Designing a minibinder against a Corynebacterium HNH endonuclease family protein

The target is an HNH endonuclease family protein from Corynebacterium, possibly a single domain of it.

Target sequence: MRGPRGVIQDLYTGERIDAAVDELQIDHVFPLAAAWDMGAATWPRAKAEDFANDPLNVVAVSAAANQDKSDALPAAWMPPYHRHRCWYSQRLAAVSARYQLALSQPDITRMKRSCWVSEVLGLSLKSQFALSYPVGHPQRGQRGRPRRDVSTTQ

The starting binder is a 66-residue miniprotein: MSKKIKLTSEERKALEEILAALAKWLMALNEEEIKNEGSNSEILERIRKRMEDVLSMIDVVHDLLE

Predicted starting complex, target first:
């Protein structure tokens, strides 16, 4: 269910965020650093750029959630909001398939279990994918420059 | 982790019944979470903590059934 205009539910935490006042950050669902470890180290530059800018792999989330996730894959981190974990897993799996990136067995196990839970709770895949983003999605490319350490610049 | 405990058919059936009970518990907690979304954060936090505990128990049962 959508909130008032400009207020959305954070995709990772399930908490209300106000796009006019709250800081949103671009997250790569399959993190760039994790992709390096799971197959991207050998990619030509053009493929790496496609991956970094692919809307399939990009979401706008709260800064707190993005920093809590960091570069983790599902074995180490899942969205705190149980109702969005299967959606997250399906998005990650789709990126993995598109770019032939590996996932570890513990990642896959946790992803599959999150979707088992979604079935138990009767969550629709359509309703999970219908979650809205704020107008004016984040900038082209990664979260700002390739450097992620915002604290050193402010 | 390598190989897990090998189960008898009676043990497997018991674990499957436990899993079904945990799933029902999780469904009830999910309904309580929905009812309390947007309310006092203390109540919601307790529900979500209990949901995480049940989810952890479900993971343990899945590991044993594997």
């Amino acid at each position: 269910m959508r909130g008032p205009r400009g207020v959305i539910q954070d995709l990772y935490t399930g908490e209300r965020i106000d796009a006019a006042v709250d800081e949103l950050q671009i997250d790569h669902v399959f993190p760039l650093a994790a992709a390096w470890d799971m197959g991207a180290a050998t990619w030509p530059r053009a493929k790496a750029e496609d991956f970094a800018n692919d809307p399939l792999n990009v979401v706008a989330v709260s800064a707190a959630a993005n920093q809590d996730k960091s570069d983790a894959l599902p074995a180490a981190w899942m969205p705190p909001y149980h109702r969005h974990r299967c959606w997250y897993s399906q998005r990650l799996a789709a990126v993995s398939a598109r770019y032939q990136l590996a996932l570890s067995q513990p990642d896959i196990t946790r992803m599959k279990r999150s979707c088992w839970v979604s079935e138990v709770l009767g969550l629709s895949l359509k309703s999970q994918f219908a979650l809205s983003y704020p107008v004016g999605h984040p900038q082209r490319g990664q979260r700002g420059r390739p450097r992620r350490d915002v604290s050193t610049t402010q | 982790m390598s190989k897990k405990i090998k189960l008898t058919s009676e043990e497997r059936k018991a674990l499957e019944e436990i899993l079904a009970a945990l799933a029902k518990w999780l469904m009830a907690l999910n309904e309580e979470e929905i009812k309390n979304e947007g309310s006092n954060s203390e109540i919601l936090e307790r529900i979500r903590k209990r949901m995480e505990d049940v989810l952890s128990m479900i993971d343990v049962v899945h590991d044993l059934l594997e």

The site includes the target's helical residues His82, Arg83, Arg85, Arg113, Trp116, Val117, Val120 and Leu121, with Tyr81 in a loop and Arg16 on a strand. The binder meets it with two helices. All structures and binding outcomes here are computed, and none is measured. Each variant is compared with the working design, the best so far.

The first variant carries p.Leu26His and p.Arg48Asp. The binder's Leu26 rests against the target's Leu121, and its Arg48 only grazes Tyr81. Predicted binding is stronger, and this becomes the working design. The pose shifts: His26 contacts Val117 and Leu121, while Asp48 packs against and hydrogen-bonds to Tyr81 and forms a salt bridge with Arg83. Binder Asn30 loses its hydrogen bond to Arg83. An acid plausibly suits this positive patch better than arginine, though neither mutation is tested alone.

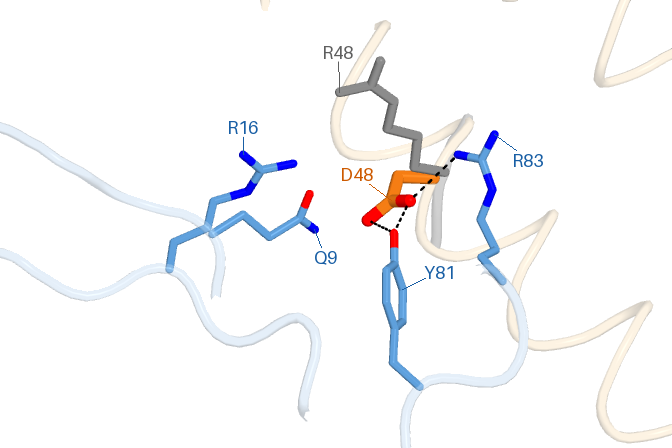
Mutation p.Arg48Asp near target Tyr81 and Arg83, with the old binder laid onto the new pose, the old side chain gray, the new one orange and target residues blue. Here and below, any dashes link polar atoms that lie close in one sampled model; the description keeps to bonds found in a majority of the models.

Next come p.Ala23Lys and p.Asp59Glu. Ala23, on the binder's first helix, touches target Trp116, and Asp59, on the second, pairs with Arg85 and Arg113. Computed binding goes down sharply, and both are discarded. No reliable pose emerges, so any reason is tentative, but a long, charged lysine may fit poorly against tryptophan.

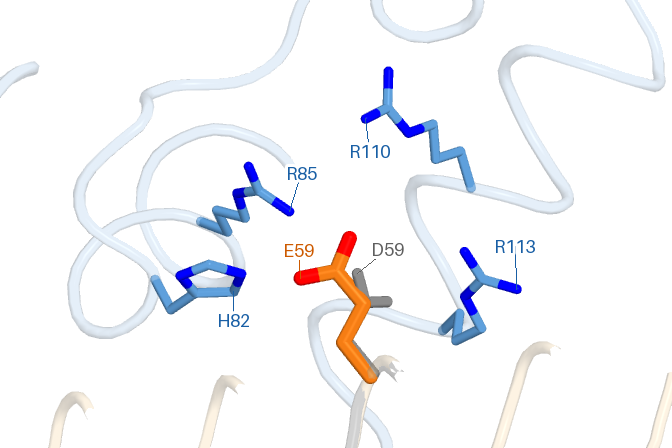
Mutation p.Asp59Glu near target Arg85 and Arg113, with the variant laid onto the earlier pose.

With p.Asp59Tyr and p.Asp63Tyr, the binder exchanges two acids that pair with target Arg113, the first also with Arg85. The variant ranks far lower and is dropped. Its placement is uncertain, but tyrosine adds bulk without negative charge and could not preserve those salt bridges.

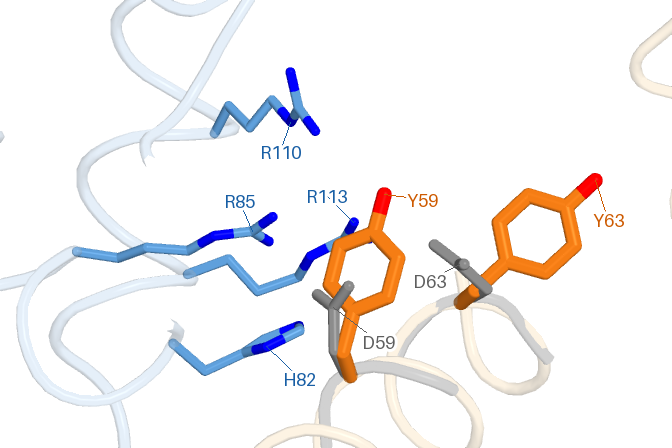
Mutations p.Asp59Tyr and p.Asp63Tyr near target Arg85 and Arg113, with the variant laid onto the earlier pose.

Mutations p.Glu45Gln and p.Asp63Asn turn binder acids into amides. Glu45 brushes target Arg16, and Asp63 pairs with Arg113. Predicted binding is much weaker, so the acids stay. Gln45 still only brushes Arg16, and Asn63 makes a hydrogen bond in place of the salt bridge. Since shape hardly changes, lost charge is the likely cause.

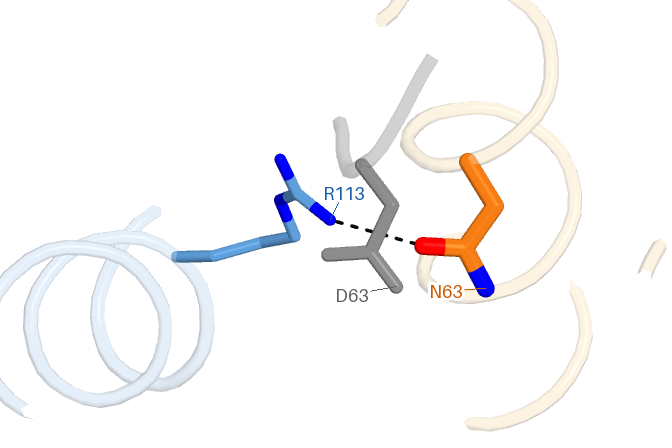
Mutation p.Asp63Asn beside target Arg113.

The next variant combines p.Asn30Lys, p.Ser56Val and p.Val61Ile. Binder Asn30 skims target Leu123, Ser56 lies against His82, and Val61 has no consistent partner. Computed binding goes up, and all three enter the working design. Val56 keeps the His82 contact, Ile61 still lacks a partner, and Lys30 sits near the similarly charged Arg83. These contacts do not explain the gain.

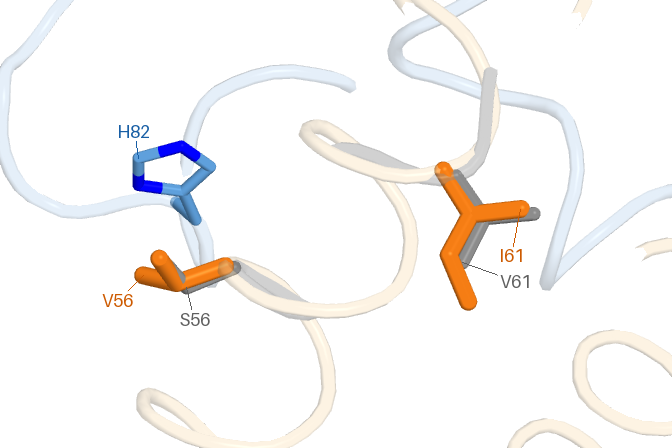
Mutations p.Ser56Val and p.Val61Ile, shown with target His82.

Then p.His26Leu, p.Asp48Lys and p.Val56Tyr are made together. Binder His26 touches target Val117 and Val56 touches His82, while Asp48 hydrogen-bonds to Gln9 and Tyr81 and pairs with Arg83. The variant ranks much lower and is set aside. Leu26 and Tyr56 keep the same partners, but Lys48 merely grazes Arg83. The charge reversal is the likeliest culprit, consistent with the earlier gain when aspartate replaced arginine here.

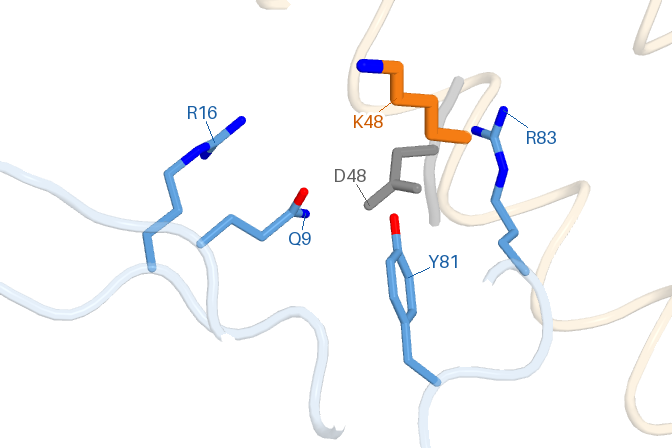
Mutation p.Asp48Lys near target Gln9, Tyr81 and Arg83.

Mutations p.Ala20Met and p.His26Ile both fall on the binder's first helix, where Ala20 makes no lasting contact and His26 meets target Val117. Predicted binding is stronger, and the working design takes both. Met20 now reaches Trp116 and Val120, and Ile26 stays against Val117. Fuller nonpolar coverage of this hydrophobic surface probably helps, though the credit cannot be divided.

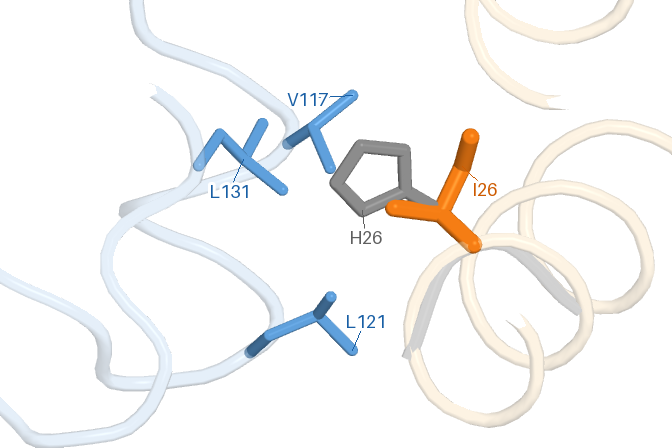
Mutation p.His26Ile near target Val117 and Leu121, with the old binder laid onto the new pose.

In p.Asn40Asp and p.Val60Ile, a binder loop residue and a second-helix residue change, neither in regular contact with the target. Computed binding is essentially unchanged, and neither is kept. The new side chains find no steady partner either, which probably explains the indifference.

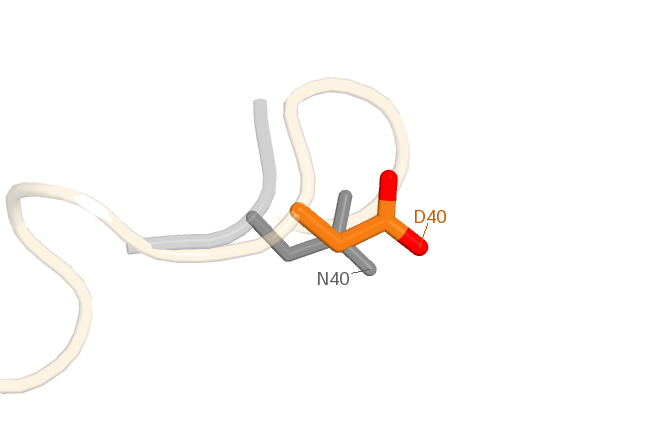
Mutation p.Asn40Asp, with no target residue close enough to draw.

Mutations p.Glu52Arg and p.Glu66Lys reverse two binder charges. Glu52 packs against target Tyr81 and His82 and hydrogen-bonds to His82 and to the backbone of His82 and Arg83; the terminal Glu66 pairs with Arg113. The variant ranks far lower and is rejected. It has no dependable pose. Arginine probably cannot take over glutamate's role in accepting hydrogen bonds, and both new charges may be repelled.

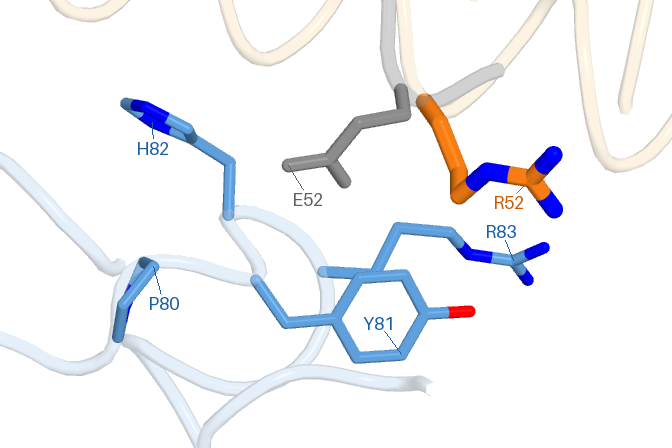
Mutation p.Glu52Arg near target Tyr81, His82 and Arg83.

The pair p.Glu45Arg and p.Ile58Arg follows. Binder Glu45 now forms a salt bridge with target Arg16, and Ile58 nestles against Trp116 and Val117. Computed binding goes down steeply, leaving the working design as it is. The complex cannot be modelled with confidence, but one arginine would presumably face a like charge and the other a nonpolar patch.

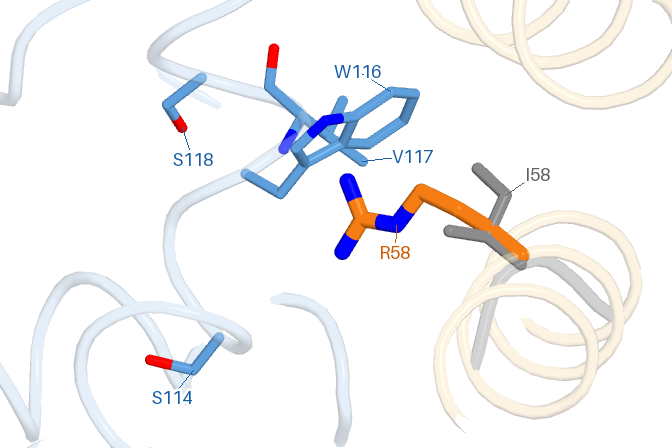
Mutation p.Ile58Arg near target Trp116 and Val117, with the variant laid onto the earlier pose.

Another variant joins p.Ala23Lys with p.Leu55Trp. Binder Ala23 touches target Trp116 and Leu121, and Leu55 lies against His82 and Arg83. Predicted binding is far weaker, and both are dropped. Lys23 contacts Trp116, and Trp55 contacts His82 and Trp116, but the pose moves. Binder Leu19 and Met20 leave Trp116, and Ile26 trades Val117 for Trp116. The extra bulk seems to displace existing packing.

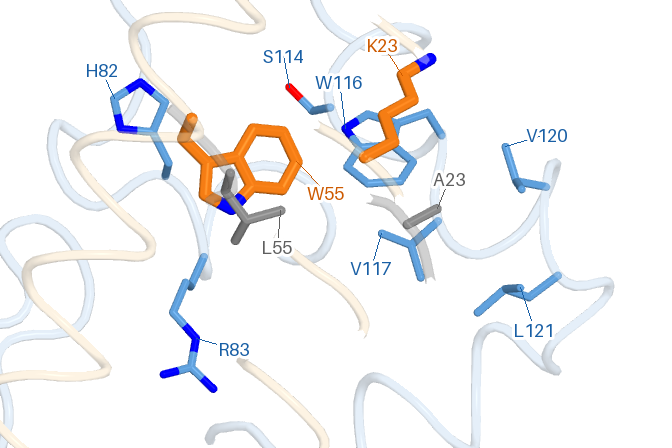
Mutations p.Leu55Trp and p.Ala23Lys near target His82, Trp116 and Leu121.

Next are p.Lys30Met and p.His62Gln. Binder Lys30 lies near target Arg83 and against Phe129, while His62 rests on Arg113 and Trp116. The variant ranks about level and is not adopted. Met30 touches Leu123, and Gln62 keeps only Arg113. Relief of repulsion may offset lost packing, or both changes may matter little.

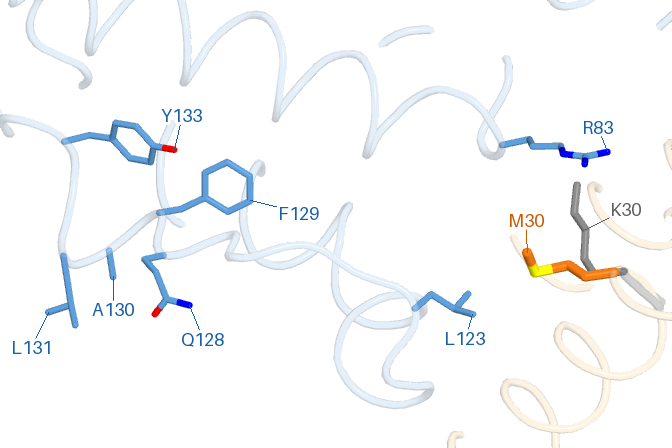
Mutation p.Lys30Met near target Arg83, Leu123 and Phe129.

Mutations p.Glu31Tyr and p.Glu33Ile replace two acids on the binder's first helix. Glu31 has no stable partner, whereas Glu33 pairs with target Arg83. Computed binding goes down a long way, so both glutamates remain. No trustworthy pose is found; losing the salt bridge and overall negative charge is a plausible cause.

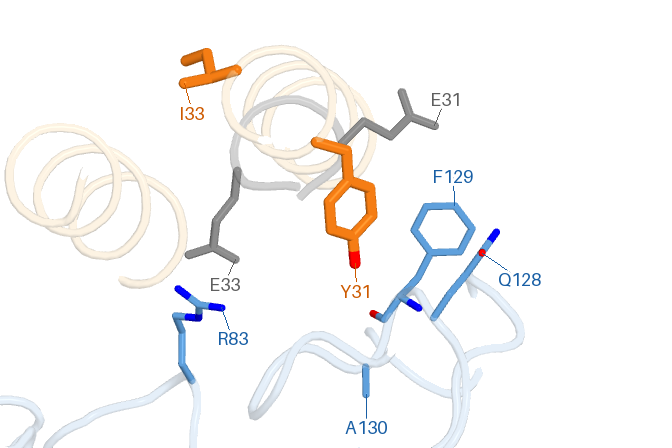
Mutations p.Glu33Ile and p.Glu31Tyr near target Arg83 and Phe129, with the variant laid onto the earlier pose.

With p.Asp48Thr and p.Glu52Asp, the binder changes the two acids that engage the target's Tyr81 to Arg83 stretch. Predicted binding is much weaker, and the variant is discarded. Thr48 scarcely reaches Arg83. Asp52 pairs with Arg83 but lacks glutamate's hydrogen bonds, and binder Glu45 loses its bridge to Arg16. Side-chain reach appears to matter here as well as charge.

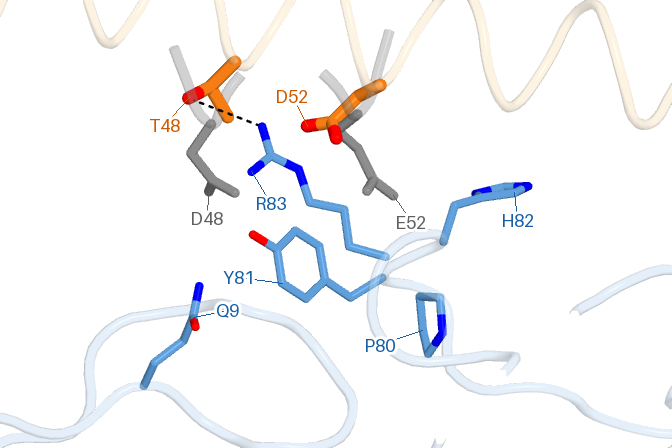
Mutations p.Glu52Asp and p.Asp48Thr near target Tyr81, His82 and Arg83.

Then p.Ala23Tyr accompanies p.Asp59Glu. Binder Ala23 sits against target Trp116 and Leu121, and Asp59 touches His82 while bridging Arg85 and Arg113. This variant ranks far lower and is not kept. Glu59 retains both bridges, but the pose shifts, Tyr23 lands on Val117 and Val120, and binder Leu19 and Met20 lose their packing. Crowding at position 23 would fit the lysine variants too, although the longer Glu59 may contribute.

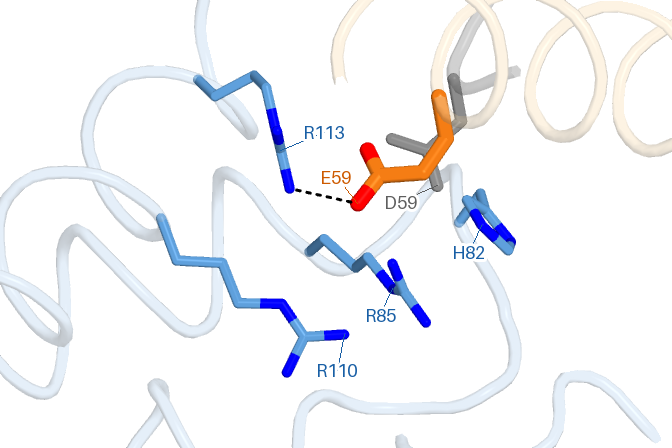
Mutation p.Asp59Glu near target His82, Arg85 and Arg113.

Mutations p.Ile58Tyr and p.Asp59Tyr alter binder neighbours, Ile58 against target Trp116 and Val117 and Asp59 between Arg85 and Arg113. Computed binding goes down sharply, and the working design stands. The pose is too uncertain to interpret, but the rings may crowd the interface, and Tyr59 cannot form salt bridges.

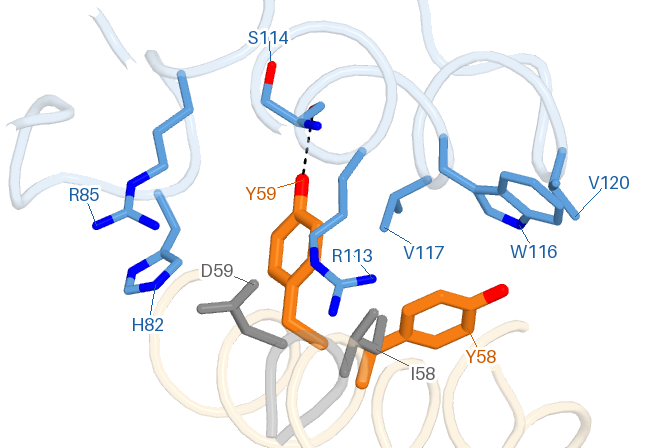
Mutations p.Asp59Tyr and p.Ile58Tyr near target Arg85, Arg113 and Trp116, with the variant laid onto the earlier pose.

The best design is the one reached with p.Ala20Met and p.His26Ile. It ranks far higher than the start, and its predicted interface is confident. In all it carries p.Ala20Met, p.Leu26Ile, p.Asn30Lys, p.Arg48Asp, p.Ser56Val and p.Val61Ile.

Final sequence: MSKKIKLTSEERKALEEILMALAKWIMALKEEEIKNEGSNSEILERIDKRMEDVLVMIDVIHDLLE

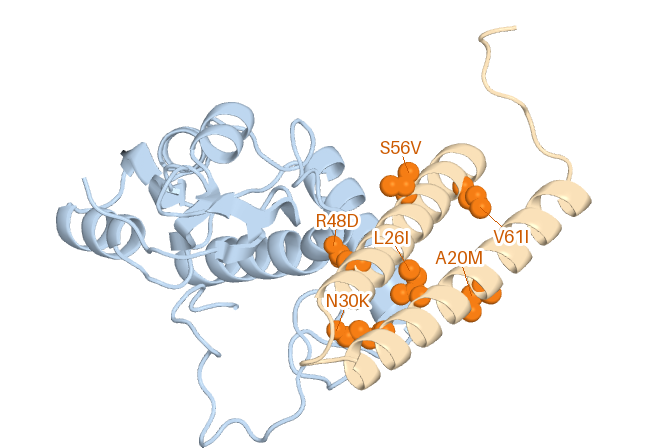
The final complex, with the target pale blue, the binder pale orange and side chains that differ from the start as orange spheres.

For this target, the predictions favor a closely fitted nonpolar patch alongside well-placed acids, though mutations made in groups leave individual roles inferred. Binder Leu19, Met20, Ala23, Ile26 and Ile58 cover the target's Trp116, Val117, Val120 and Leu121, while Met51, Leu55 and Val56 pack around His82 and Arg83. Among the acids, Glu45 faces Arg16, Glu33 and Asp48 face Arg83, Asp59 bridges Arg85 and Arg113, and Asp63 and Glu66 also meet Arg113. Position 52 appears to need glutamate's reach to the backbone of His82 and Arg83. Positions 30, 40, 60 and 62 seem more tolerant. The predictions argue against neutralizing or reversing the interface acids, enlarging Ala23, or putting bulkier or charged side chains at positions 55 and 58.